The target is a KH domain-containing protein from an Elusimicrobiota bacterium.

Target sequence: MNDLISYMISSILGDKNDVNITLVENENELRVQINASSSSKSKLIGRDGKVINSMREYLRAISKKFNKRVYIEINEN

Starting antibody Fv, numbered sequentially along each chain: VH: EVKLLESGGGLVKPGGSLKLSCTASGITIGFYAMSWVRQIPEKRLEWVASIDFFEDTYYPDSVAGRFTISRDNVRNILYLQMSSLRSEDTALYYCARGLAAKYWGQGTLVTVSS VL: DIVMTQAAFSNPVTLGTSASISCRSTKSVLTSLGFQELYWYLQKPGQSPQLLIYQLSKRASGVPNRFSSSGSGTDFTLRISRVEAEDVGVYYCAQLHGDSLTFGGGTKLEIK

Predicted starting complex, target first:
């Protein structure tokens, strides 16, 4: 499951972002940690917020489908 | 450099309302949980509201039903709508990044007095 | 309800010596994902609080290694080796439990 989630998040973010994604989970919770440079953080929004909205929609769907509380944390490398 | 700048504080009578703003630069607030924390002058700190990445909001019992956190992710502004204000709401109100308040603004003073 | 307890004052310290600040919680800081959600903040005179320590023992960016934090469960200590004049202020512990953040009452560090 973690490899699929990481792959989907990487696909949403695209190749132009220099980010590292780490997942920590148990049966009830999932923490998504995204490590990015300061310059790459602004690119995560995308044009008109499309990238961040796609990531939000995907992670909310994961939360609902698997009944897990999802946390997201974005850190600077 | 992350900068958080609060505004909208002032003097208000009990039962009144006030809306605080926090303008952010150096971060895109839509990626983060954001919080409001208040401080009675020279006294304790108290968390009063947070909004997470999914836009879900959380409040302690002391302000639940009276305060509403919201944000405009396009303008990069966090808000705190306060209503039914009481004298014990008098404090310096900080905007902060994260559920655990990792970066803090300068604060804006709210005084609730007759 | 979670209560975080700190003494209001530390013993005054001599510059260059070590100081310790204690914090106790009525609820363990260990989460279901194995994180210990204990935090330390410093508020210098006339300034906003700043994060020193996150998740029990990790130093925030730019915080010197003379600050360290240890503890387990419900009892925690912030240690400052080689205290400097700029370390004066009020130190707060805090616990993040779920989405709720609870602060201790603060401990004022004083220099002799």
């Amino acid at each position: 499951m973690n490899d699929l989630i990481s792959y989907m998040i990487s696909s949403i973010l695209g190749d132009k972002n220099d980010v590292n994604i780490t997942l920590v989970e148990n049966e009830n919770e999932l923490r998504v940690q995204i490590n990015a440079s300061s310059s790459s953080k602004s690119k995560l929004i995308g044009r008109d917020g499309k990238v961040i909205n796609s990531m939000r929609e995907y992670l909310r769907a994961i939360s609902k489908k698997f009944n897990k509380r999802v946390y997201i944390e974005i850190n600077e490398n | 450099e992350v900068k958080l700048l609060e505004s909208g504080g002032g003097l208000v009578k009990p039962g009144g309302s006030l809306k605080l703003s926090c303008t952010a630069s150096g971060i895109t607030i839509g990626f983060y949980a954001m919080s409001w924390v208040r401080q009675i002058p020279e006294k304790r700190l108290e968390w009063v509201a947070s909004i997470d990445f999914f836009e879900d909001t959380y409040y302690p019992d002391s302000v639940a039903g009276r305060f509403t956190i919201s944000r405009d992710n396009v303008r990069n502004i966090l808000y705190l709508q306060m209503s039914s204000l009481r004298s014990e709401d008098t404090a310096l109100y900080y905007c902060a990044r994260g559920l655990a308040a990792k970066y803090w603004g300068q604060g804006t003073l709210v005084t609730v007095s007759s | 309800d979670i209560v975080m307890t700190q003494a209001a004052f530390s013993n005054p310290v001599t510059l260059g010596t070590s100081a310790s600040i204690s914090c106790r919680s009525t609820k363990s800081v260990l989460t279901s994902l194995g994180f210990q959600e204990l935090y330390w903040y410093l508020q210098k005179p006339g300034q906003s609080p700043q994060l020193l320590i996150y998740q029990l023992s990790k130093r925030a960016s730019g915080v010197p290694n003379r600050f360290s934090s240890s503890g387990s469960g419900t009892d925690f200590t912030l240690r400052i080796s080689r205290v400097e004049a700029e370390d004066v202020g009020v130190y707060y512990c805090a616990q993040l439990h779920g989405d709720s953040l609870t602060f201790g009452g603060g401990t004022k560090l004083e220099i002799k």

Every structure and every effect on binding described here was a computer prediction, not a measurement.

## Variant 1: light-chain Asp99Phe

Light-chain Asp99, in CDR-L3, formed a salt bridge with target Arg69. The Asp99Phe form was predicted to perform worse than the template (the best design so far, here the starting one). It could not be placed reliably on the target, perhaps because this interface depended on the charge pair.

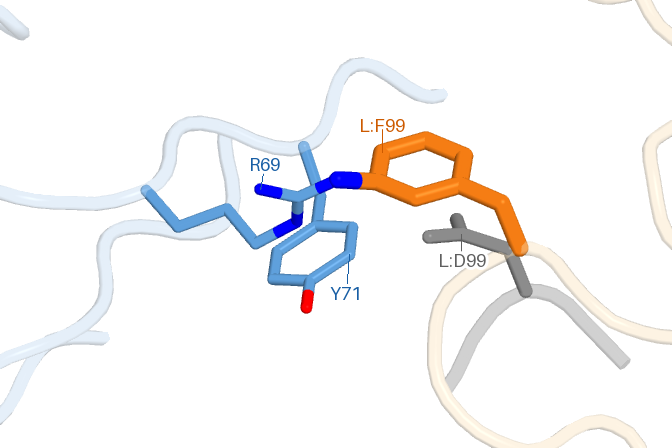
Light-chain Asp99Phe beside target Arg69 and Tyr71, with the old side chain gray, the new one orange and target residues blue. Here and below, any dashes link polar atoms that lie close in one sampled model; only those that persist from model to model count as bonds in the text.

## Variant 2: heavy-chain Asp52Gln/Glu55Gln, light-chain Leu33Asn

In CDR-H2, Asp52 had no consistent target contact, while Glu55 paired with target Arg56. In CDR-L1, Leu33 lay against target Val24, Glu25, Asn26 and Glu29. The variant was expected to come out far behind the template. Its binding mode was uncertain. Losing either the salt bridge or the hydrophobic side chain could have mattered, but the swaps could not be separated.

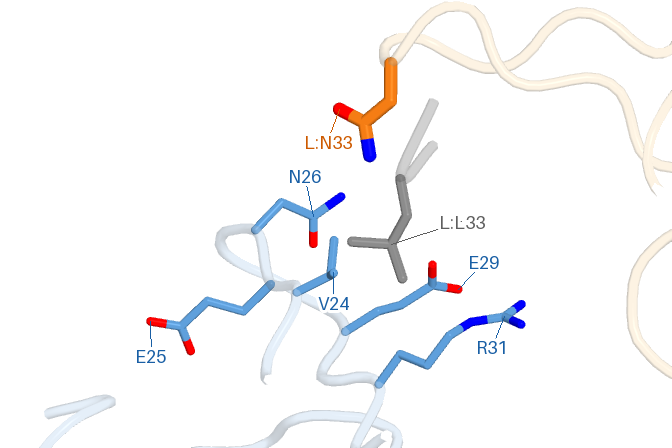
Light-chain Leu33Asn overlaid on the template's pose, with target Val24, Glu25, Asn26, Glu29 and Arg31.

## Variant 3: light-chain Leu33Gly

Light-chain Leu33, which covered the target's strands around Val24 and Glu29, was changed alone to glycine. The swap weakened predicted affinity. No dependable pose emerged. Glycine has no side chain to cover that surface and may also have loosened the loop.

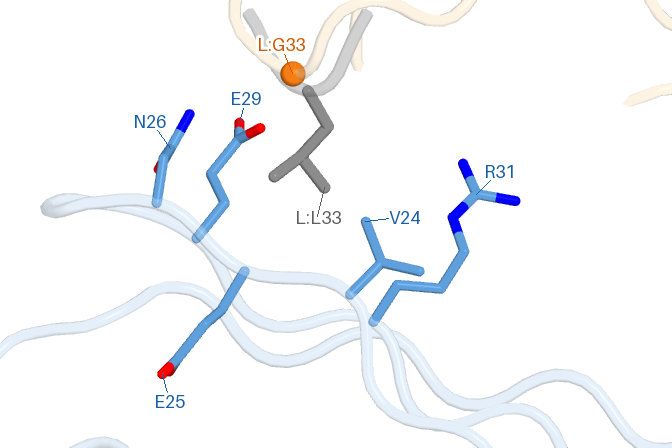
Light-chain Leu33Gly overlaid on the template's pose, with target Val24, Glu25, Asn26, Glu29 and Arg31.

## Variant 4: light-chain Leu33Tyr

The same leucine, resting on target Val24, Glu25, Asn26 and Glu29, became tyrosine. By prediction, this was a large setback. Placement was again unreliable. Since smaller and larger residues both fared poorly, the site probably suited a medium-sized aliphatic side chain.

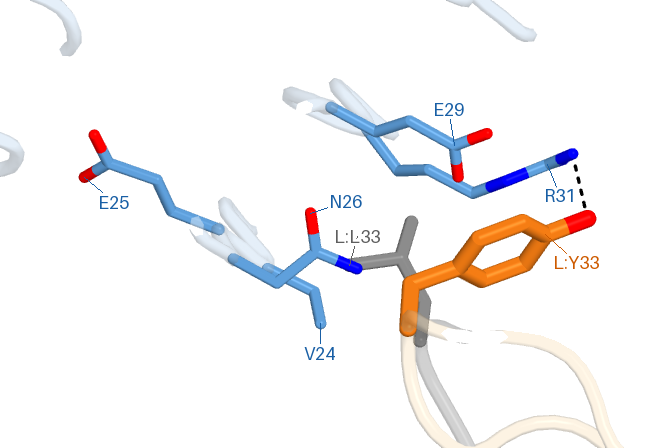
Light-chain Leu33Tyr with target Val24, Glu25, Asn26, Glu29 and Arg31.

## Variant 5: heavy-chain Gly30Asn

Heavy-chain Gly30, in CDR-H1, only grazed the target's helical residues Ile52 and Arg56. The Gly30Asn form was predicted to outperform the template and replaced it.

Asn30 lay against Ile52 and hydrogen-bonded to Arg56 through both backbone and side chain. A small amide probably suited this boundary between hydrophobic and charged surface. The pose also shifted: heavy-chain Thr28 and Phe31 reached target Glu76, while light-chain Phe35 left target Val24.

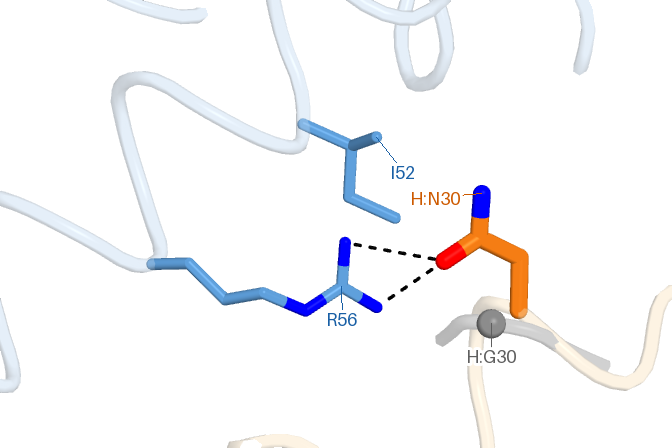
Heavy-chain Gly30Asn with target Ile52 and Arg56.

## Variant 6: light-chain Asp99Phe

On the Asn30 template, light-chain Asp99 still paired with target Arg69. Asp99Phe was expected to come out behind the template. The ring settled against target Arg69 and Tyr71, but heavy-chain Thr28 and Tyr32 lost hydrogen bonds to target Glu76 and the Ile74 backbone. The new packing apparently did not repay these losses and the missing salt bridge.

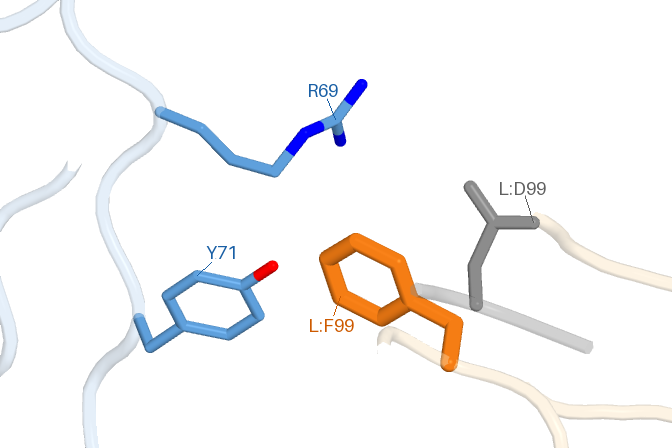
Light-chain Asp99Phe with target Arg69 and Tyr71.

## Variant 7: heavy-chain Phe54Leu

Heavy-chain Phe54, in CDR-H2, sat between the target's helix (Arg56, Leu59, Arg60) and strand (Val70, Ile72). Leucine left predicted affinity about as it was, and the template was kept. It retained Leu59, Val70, Ile72 and the backbone hydrogen bond to Arg60, suggesting that hydrophobicity mattered more than aromaticity. CDR-H1 traded its contacts with target Glu76 for ones with Ile45 and Lys41.

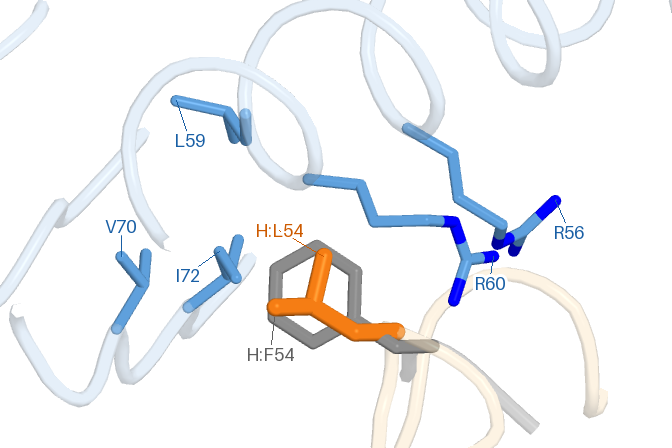
Heavy-chain Phe54Leu with target Arg56, Leu59, Arg60, Val70 and Ile72.

## Variant 8: heavy-chain Phe31Trp

Heavy-chain Phe31, in CDR-H1, touched target Lys41, Leu44, Ile45, Ile52, Ile74 and Glu76. Phe31Trp was a predicted improvement and became the template.

Trp31 kept Leu44, Ile52 and Ile74, reached Leu13, Val51 and Met55, and hydrogen-bonded to the Leu44 backbone. The larger indole probably filled this hydrophobic pocket more completely while offering a hydrogen-bond donor that phenylalanine lacks. As the pose shifted, heavy-chain Thr28 switched from target Glu76 to the Ile45 backbone, heavy-chain Tyr58 bonded to target Arg69, and light-chain Phe35 regained target Val24.

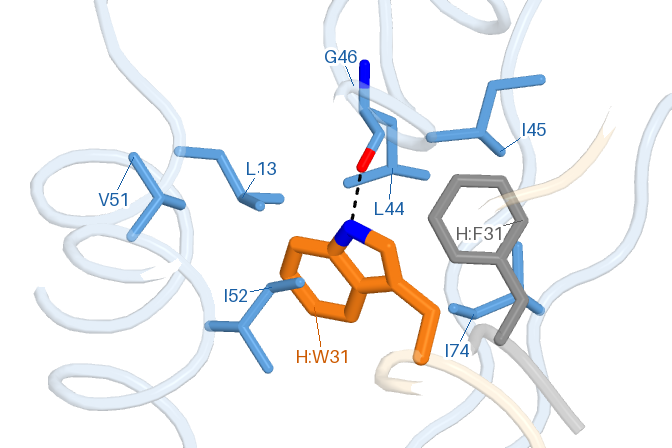
Heavy-chain Phe31Trp with target Leu13, Leu44, Ile45, Val51, Ile52 and Ile74.

## Variant 9: light-chain Thr31Ser/Glu37Asp/Asp99Phe

In CDR-L1, Thr31 had no lasting target contact and Glu37 formed a salt bridge with target Arg31, while Asp99 in CDR-L3 paired with target Arg69. The combination was predicted to perform worse than the template. Ser31 stayed clear, the shorter Asp37 hardly reached Arg31, and Phe99 leaned on Arg69. The lost salt bridges were a plausible cause, though no swap was isolated.

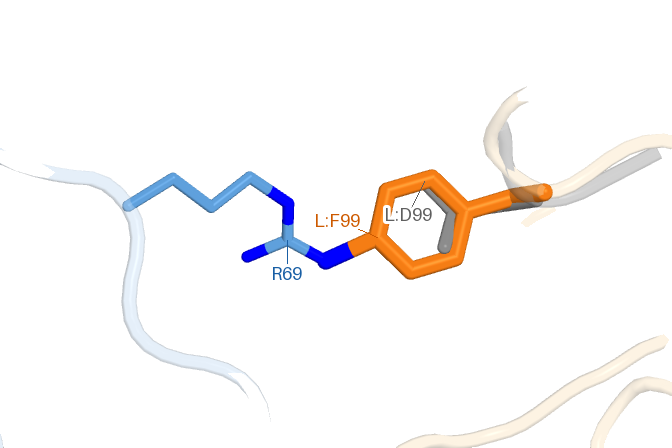
Light-chain Asp99Phe with target Arg69.

## Variant 10: heavy-chain Phe54Tyr

Heavy-chain Phe54 now contacted target Leu59, Arg60 and Val70, with a backbone hydrogen bond to Arg60. Phe54Tyr was expected to come out far behind the template. Tyr54 kept Leu59 and Arg60 and bonded to the Val70 backbone, but the Arg60 hydrogen bond disappeared, as did the salt bridge between light-chain Asp99 and target Arg69. Accommodating the hydroxyl probably displaced the loop from a site that accepted phenylalanine or leucine.

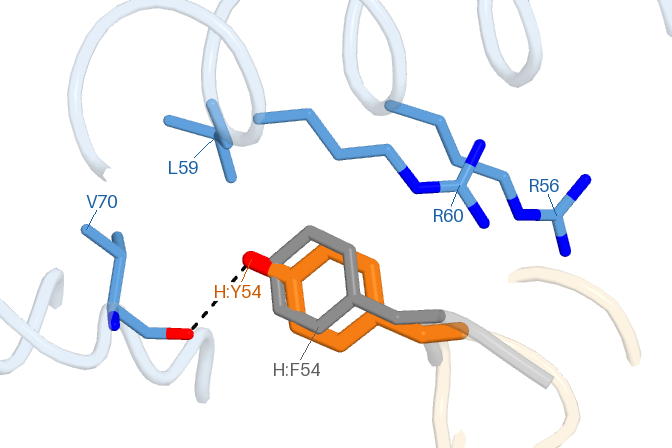
Heavy-chain Phe54Tyr with target Arg56, Leu59, Arg60 and Val70.

## Variant 11: light-chain Asp99Phe

Light-chain Asp99, still paired with target Arg69, was swapped alone on the Trp31 template. This left predicted affinity essentially unchanged. Phe99 rested on target Tyr71, and other contacts held. With Trp31 anchoring the heavy chain, aromatic packing may have been a fair exchange for the salt bridge.

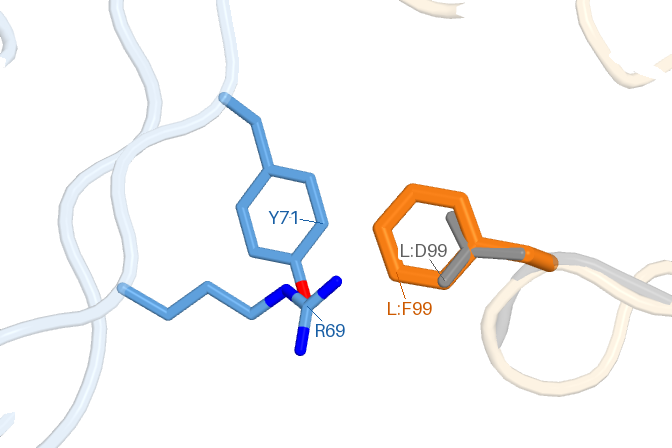
Light-chain Asp99Phe with target Arg69 and Tyr71.

## Variant 12: heavy-chain Phe54Leu, light-chain Gly98Glu/Asp99Phe

Heavy-chain Phe54 touched target Leu59, Arg60 and Val70. In CDR-L3, Gly98 made no regular contact and Asp99 paired with target Arg69. The combination was a predicted wash.

Leu54 met Arg56 and Leu59 and kept its backbone bond to Arg60, Glu98 found no partner, and Phe99 lay along Arg69. Heavy-chain Phe53 gained target Leu59, while the heavy chain lost contacts with target Val51, Glu73 and Glu76. These changes apparently balanced out.

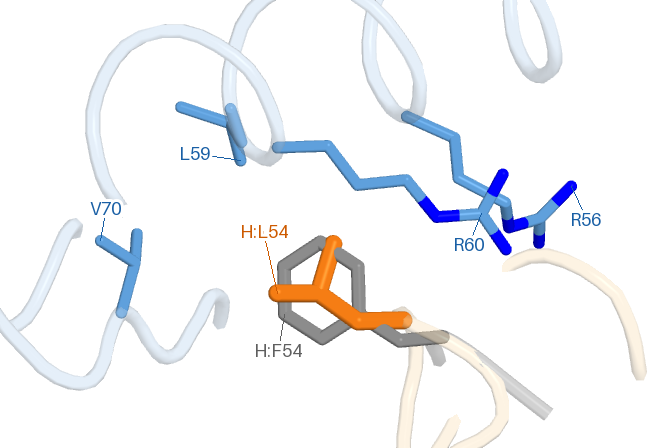
Heavy-chain Phe54Leu with target Arg56, Leu59, Arg60 and Val70.

## Variant 13: light-chain Thr31Ser

Light-chain Thr31 did not consistently touch the target. The Thr31Ser form was predicted to perform on a par with the template. Serine also stayed clear. With Thr31Ser and Asp99Phe each neutral on this template, Glu37Asp became the main suspect in variant 9, although it had not been tried alone.

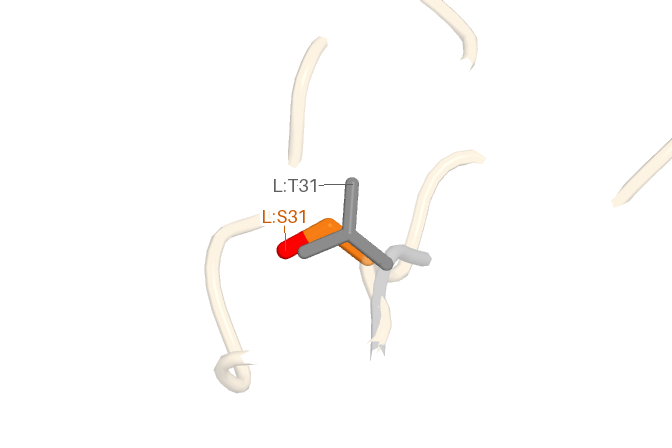
Light-chain Thr31Ser, with no target residue close enough to draw.

## Variant 14: light-chain Gly98Glu

Light-chain Gly98 had no stable partner on the target. Gly98Glu was expected to come out level with the template. Glutamate formed no lasting contact either, so its charge probably had little to act on.

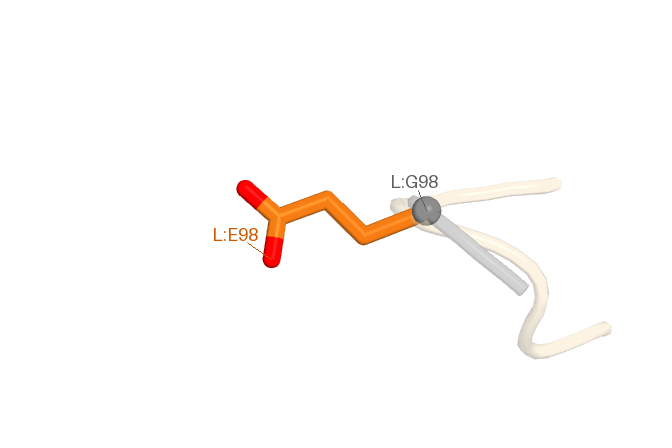
Light-chain Gly98Glu, with no target residue close enough to draw.

## Variant 15: heavy-chain Ile27Gly

Heavy-chain Ile27, in CDR-H1, only brushed target Ile45. Glycine left predicted affinity about the same. The contact vanished, and CDR-H1 lost hydrogen bonds to target Leu44, Ile45 and Glu76, while heavy-chain Trp31 gained target Ile72. Those bonds may have mattered less than the burial of the tryptophan.

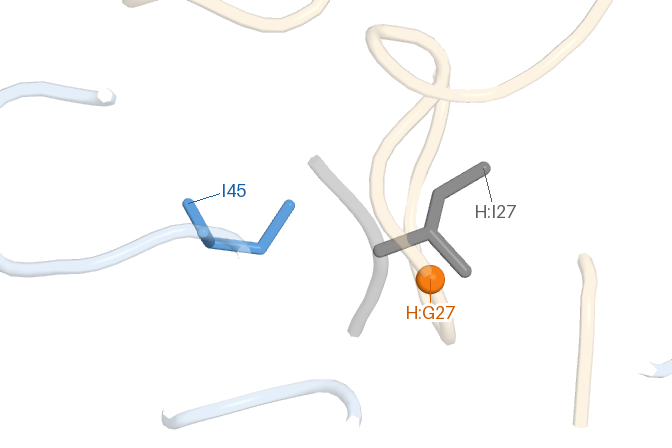
Heavy-chain Ile27Gly with target Ile45.

## Variant 16: heavy-chain Phe53Val

Heavy-chain Phe53, in CDR-H2, nestled among target Ile52, Met55, Arg56 and Ile72, with a backbone hydrogen bond to Arg56. Phe53Val was a large predicted setback. The variant had no trustworthy pose. Valine is hydrophobic but was probably too short to fill the space between the target's helix and strand.

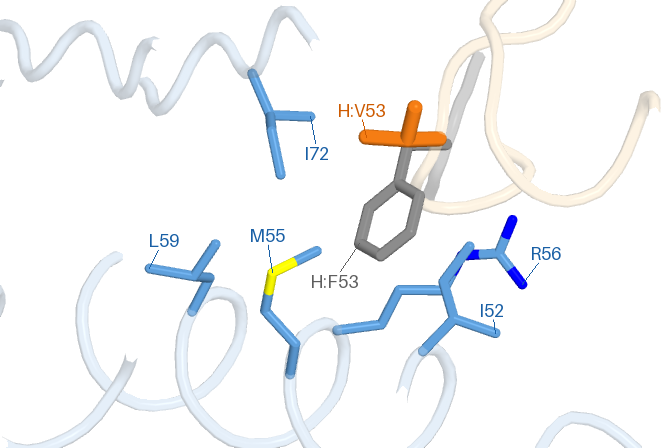
Heavy-chain Phe53Val with target Ile52, Met55, Arg56, Leu59 and Ile72.

## Variant 17: heavy-chain Gly26Ala

Heavy-chain Gly26, in CDR-H1, made glancing contact with target Ile45. The Gly26Ala form was predicted to match the template. Alanine's contact remained marginal, although neighbouring Ile27 moved against Ile45. This rim position seemed to have little influence.

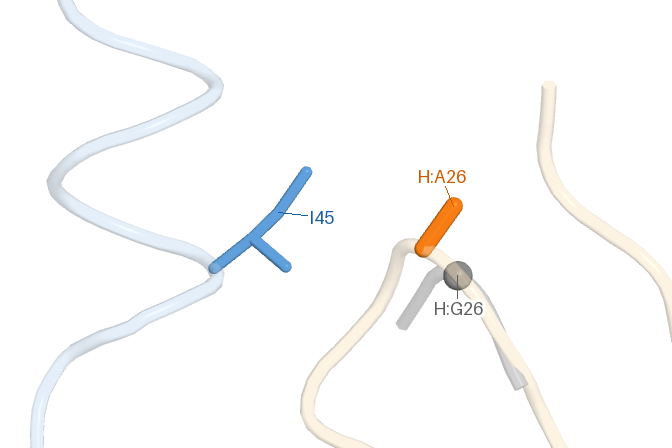
Heavy-chain Gly26Ala with target Ile45.

## Variant 18: heavy-chain Gly98Asp, light-chain Gly98Glu/Asp99Phe

Neither heavy-chain Gly98 (CDR-H3) nor light-chain Gly98 (CDR-L3) held a target contact, while light-chain Asp99 paired with target Arg69. The combination was expected to come out ahead of the template, and all its swaps were carried forward.

Neither new acid engaged the target. Phe99 lay against Arg69 and Tyr71, and heavy-chain Tyr58 lost its hydrogen bond to Arg69. The contacts did not explain the gain. Each light-chain swap had been neutral alone on this template, but heavy-chain Gly98Asp was never isolated, so the credit belonged to the combination.

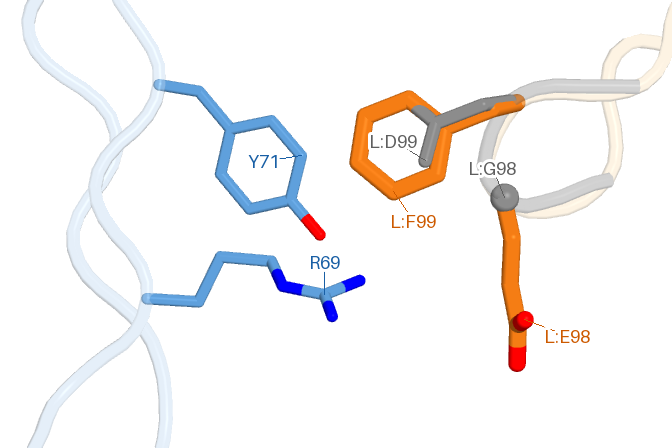
Light-chain Gly98Glu/Asp99Phe with target Arg69 and Tyr71.

## The resulting design

Variant 18 was the best design overall, carrying heavy-chain Gly30Asn/Phe31Trp/Gly98Asp and light-chain Gly98Glu/Asp99Phe. Its predicted binding was far better than the starting antibody's, and its interface was modelled with moderate confidence.

Final sequence: VH: EVKLLESGGGLVKPGGSLKLSCTASGITINWYAMSWVRQIPEKRLEWVASIDFFEDTYYPDSVAGRFTISRDNVRNILYLQMSSLRSEDTALYYCARDLAAKYWGQGTLVTVSS VL: DIVMTQAAFSNPVTLGTSASISCRSTKSVLTSLGFQELYWYLQKPGQSPQLLIYQLSKRASGVPNRFSSSGSGTDFTLRISRVEAEDVGVYYCAQLHEFSLTFGGGTKLEIK

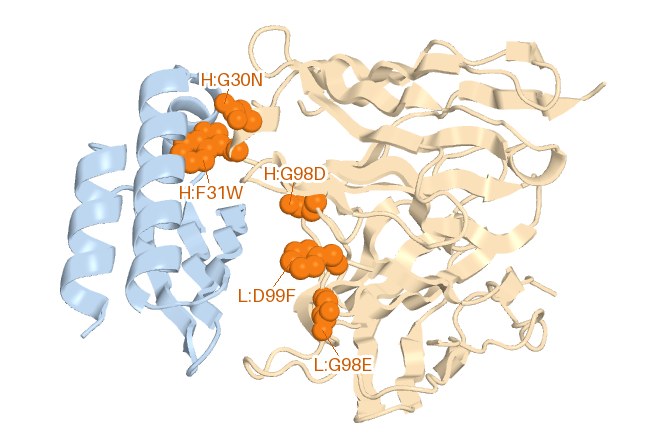
The final complex, with the target pale blue, the binder pale orange and side chains that differ from the start as orange spheres.

## What this target wants

The predictions favored filling the hydrophobic surface between the target's helices and strands. Heavy-chain position 31 did best with tryptophan, which reached target Leu13, Leu44, Val51, Ile52, Met55 and Ile74. Heavy-chain position 53 favored phenylalanine, and position 54 took phenylalanine or leucine. At the polar edge, heavy-chain Asn30 supplied hydrogen bonds to target Arg56, which also paired with heavy-chain Glu55. Heavy-chain Arg97 and Lys102 paired with target Glu76 and Glu73, though neither was varied.

On the light chain, the predictions favored leucine at 33 against the target's strands and, less certainly, glutamate at 37 to reach target Arg31. Position 99 depended on context, with phenylalanine tolerated only once heavy-chain Trp31 was present. Heavy-chain positions 26 and 27 and light-chain positions 31 and 98 accepted the swaps tried.

The predictions argued against shrinking heavy-chain Phe53, adding a hydroxyl to heavy-chain Phe54, or replacing light-chain Leu33 with a much smaller or bulkier residue.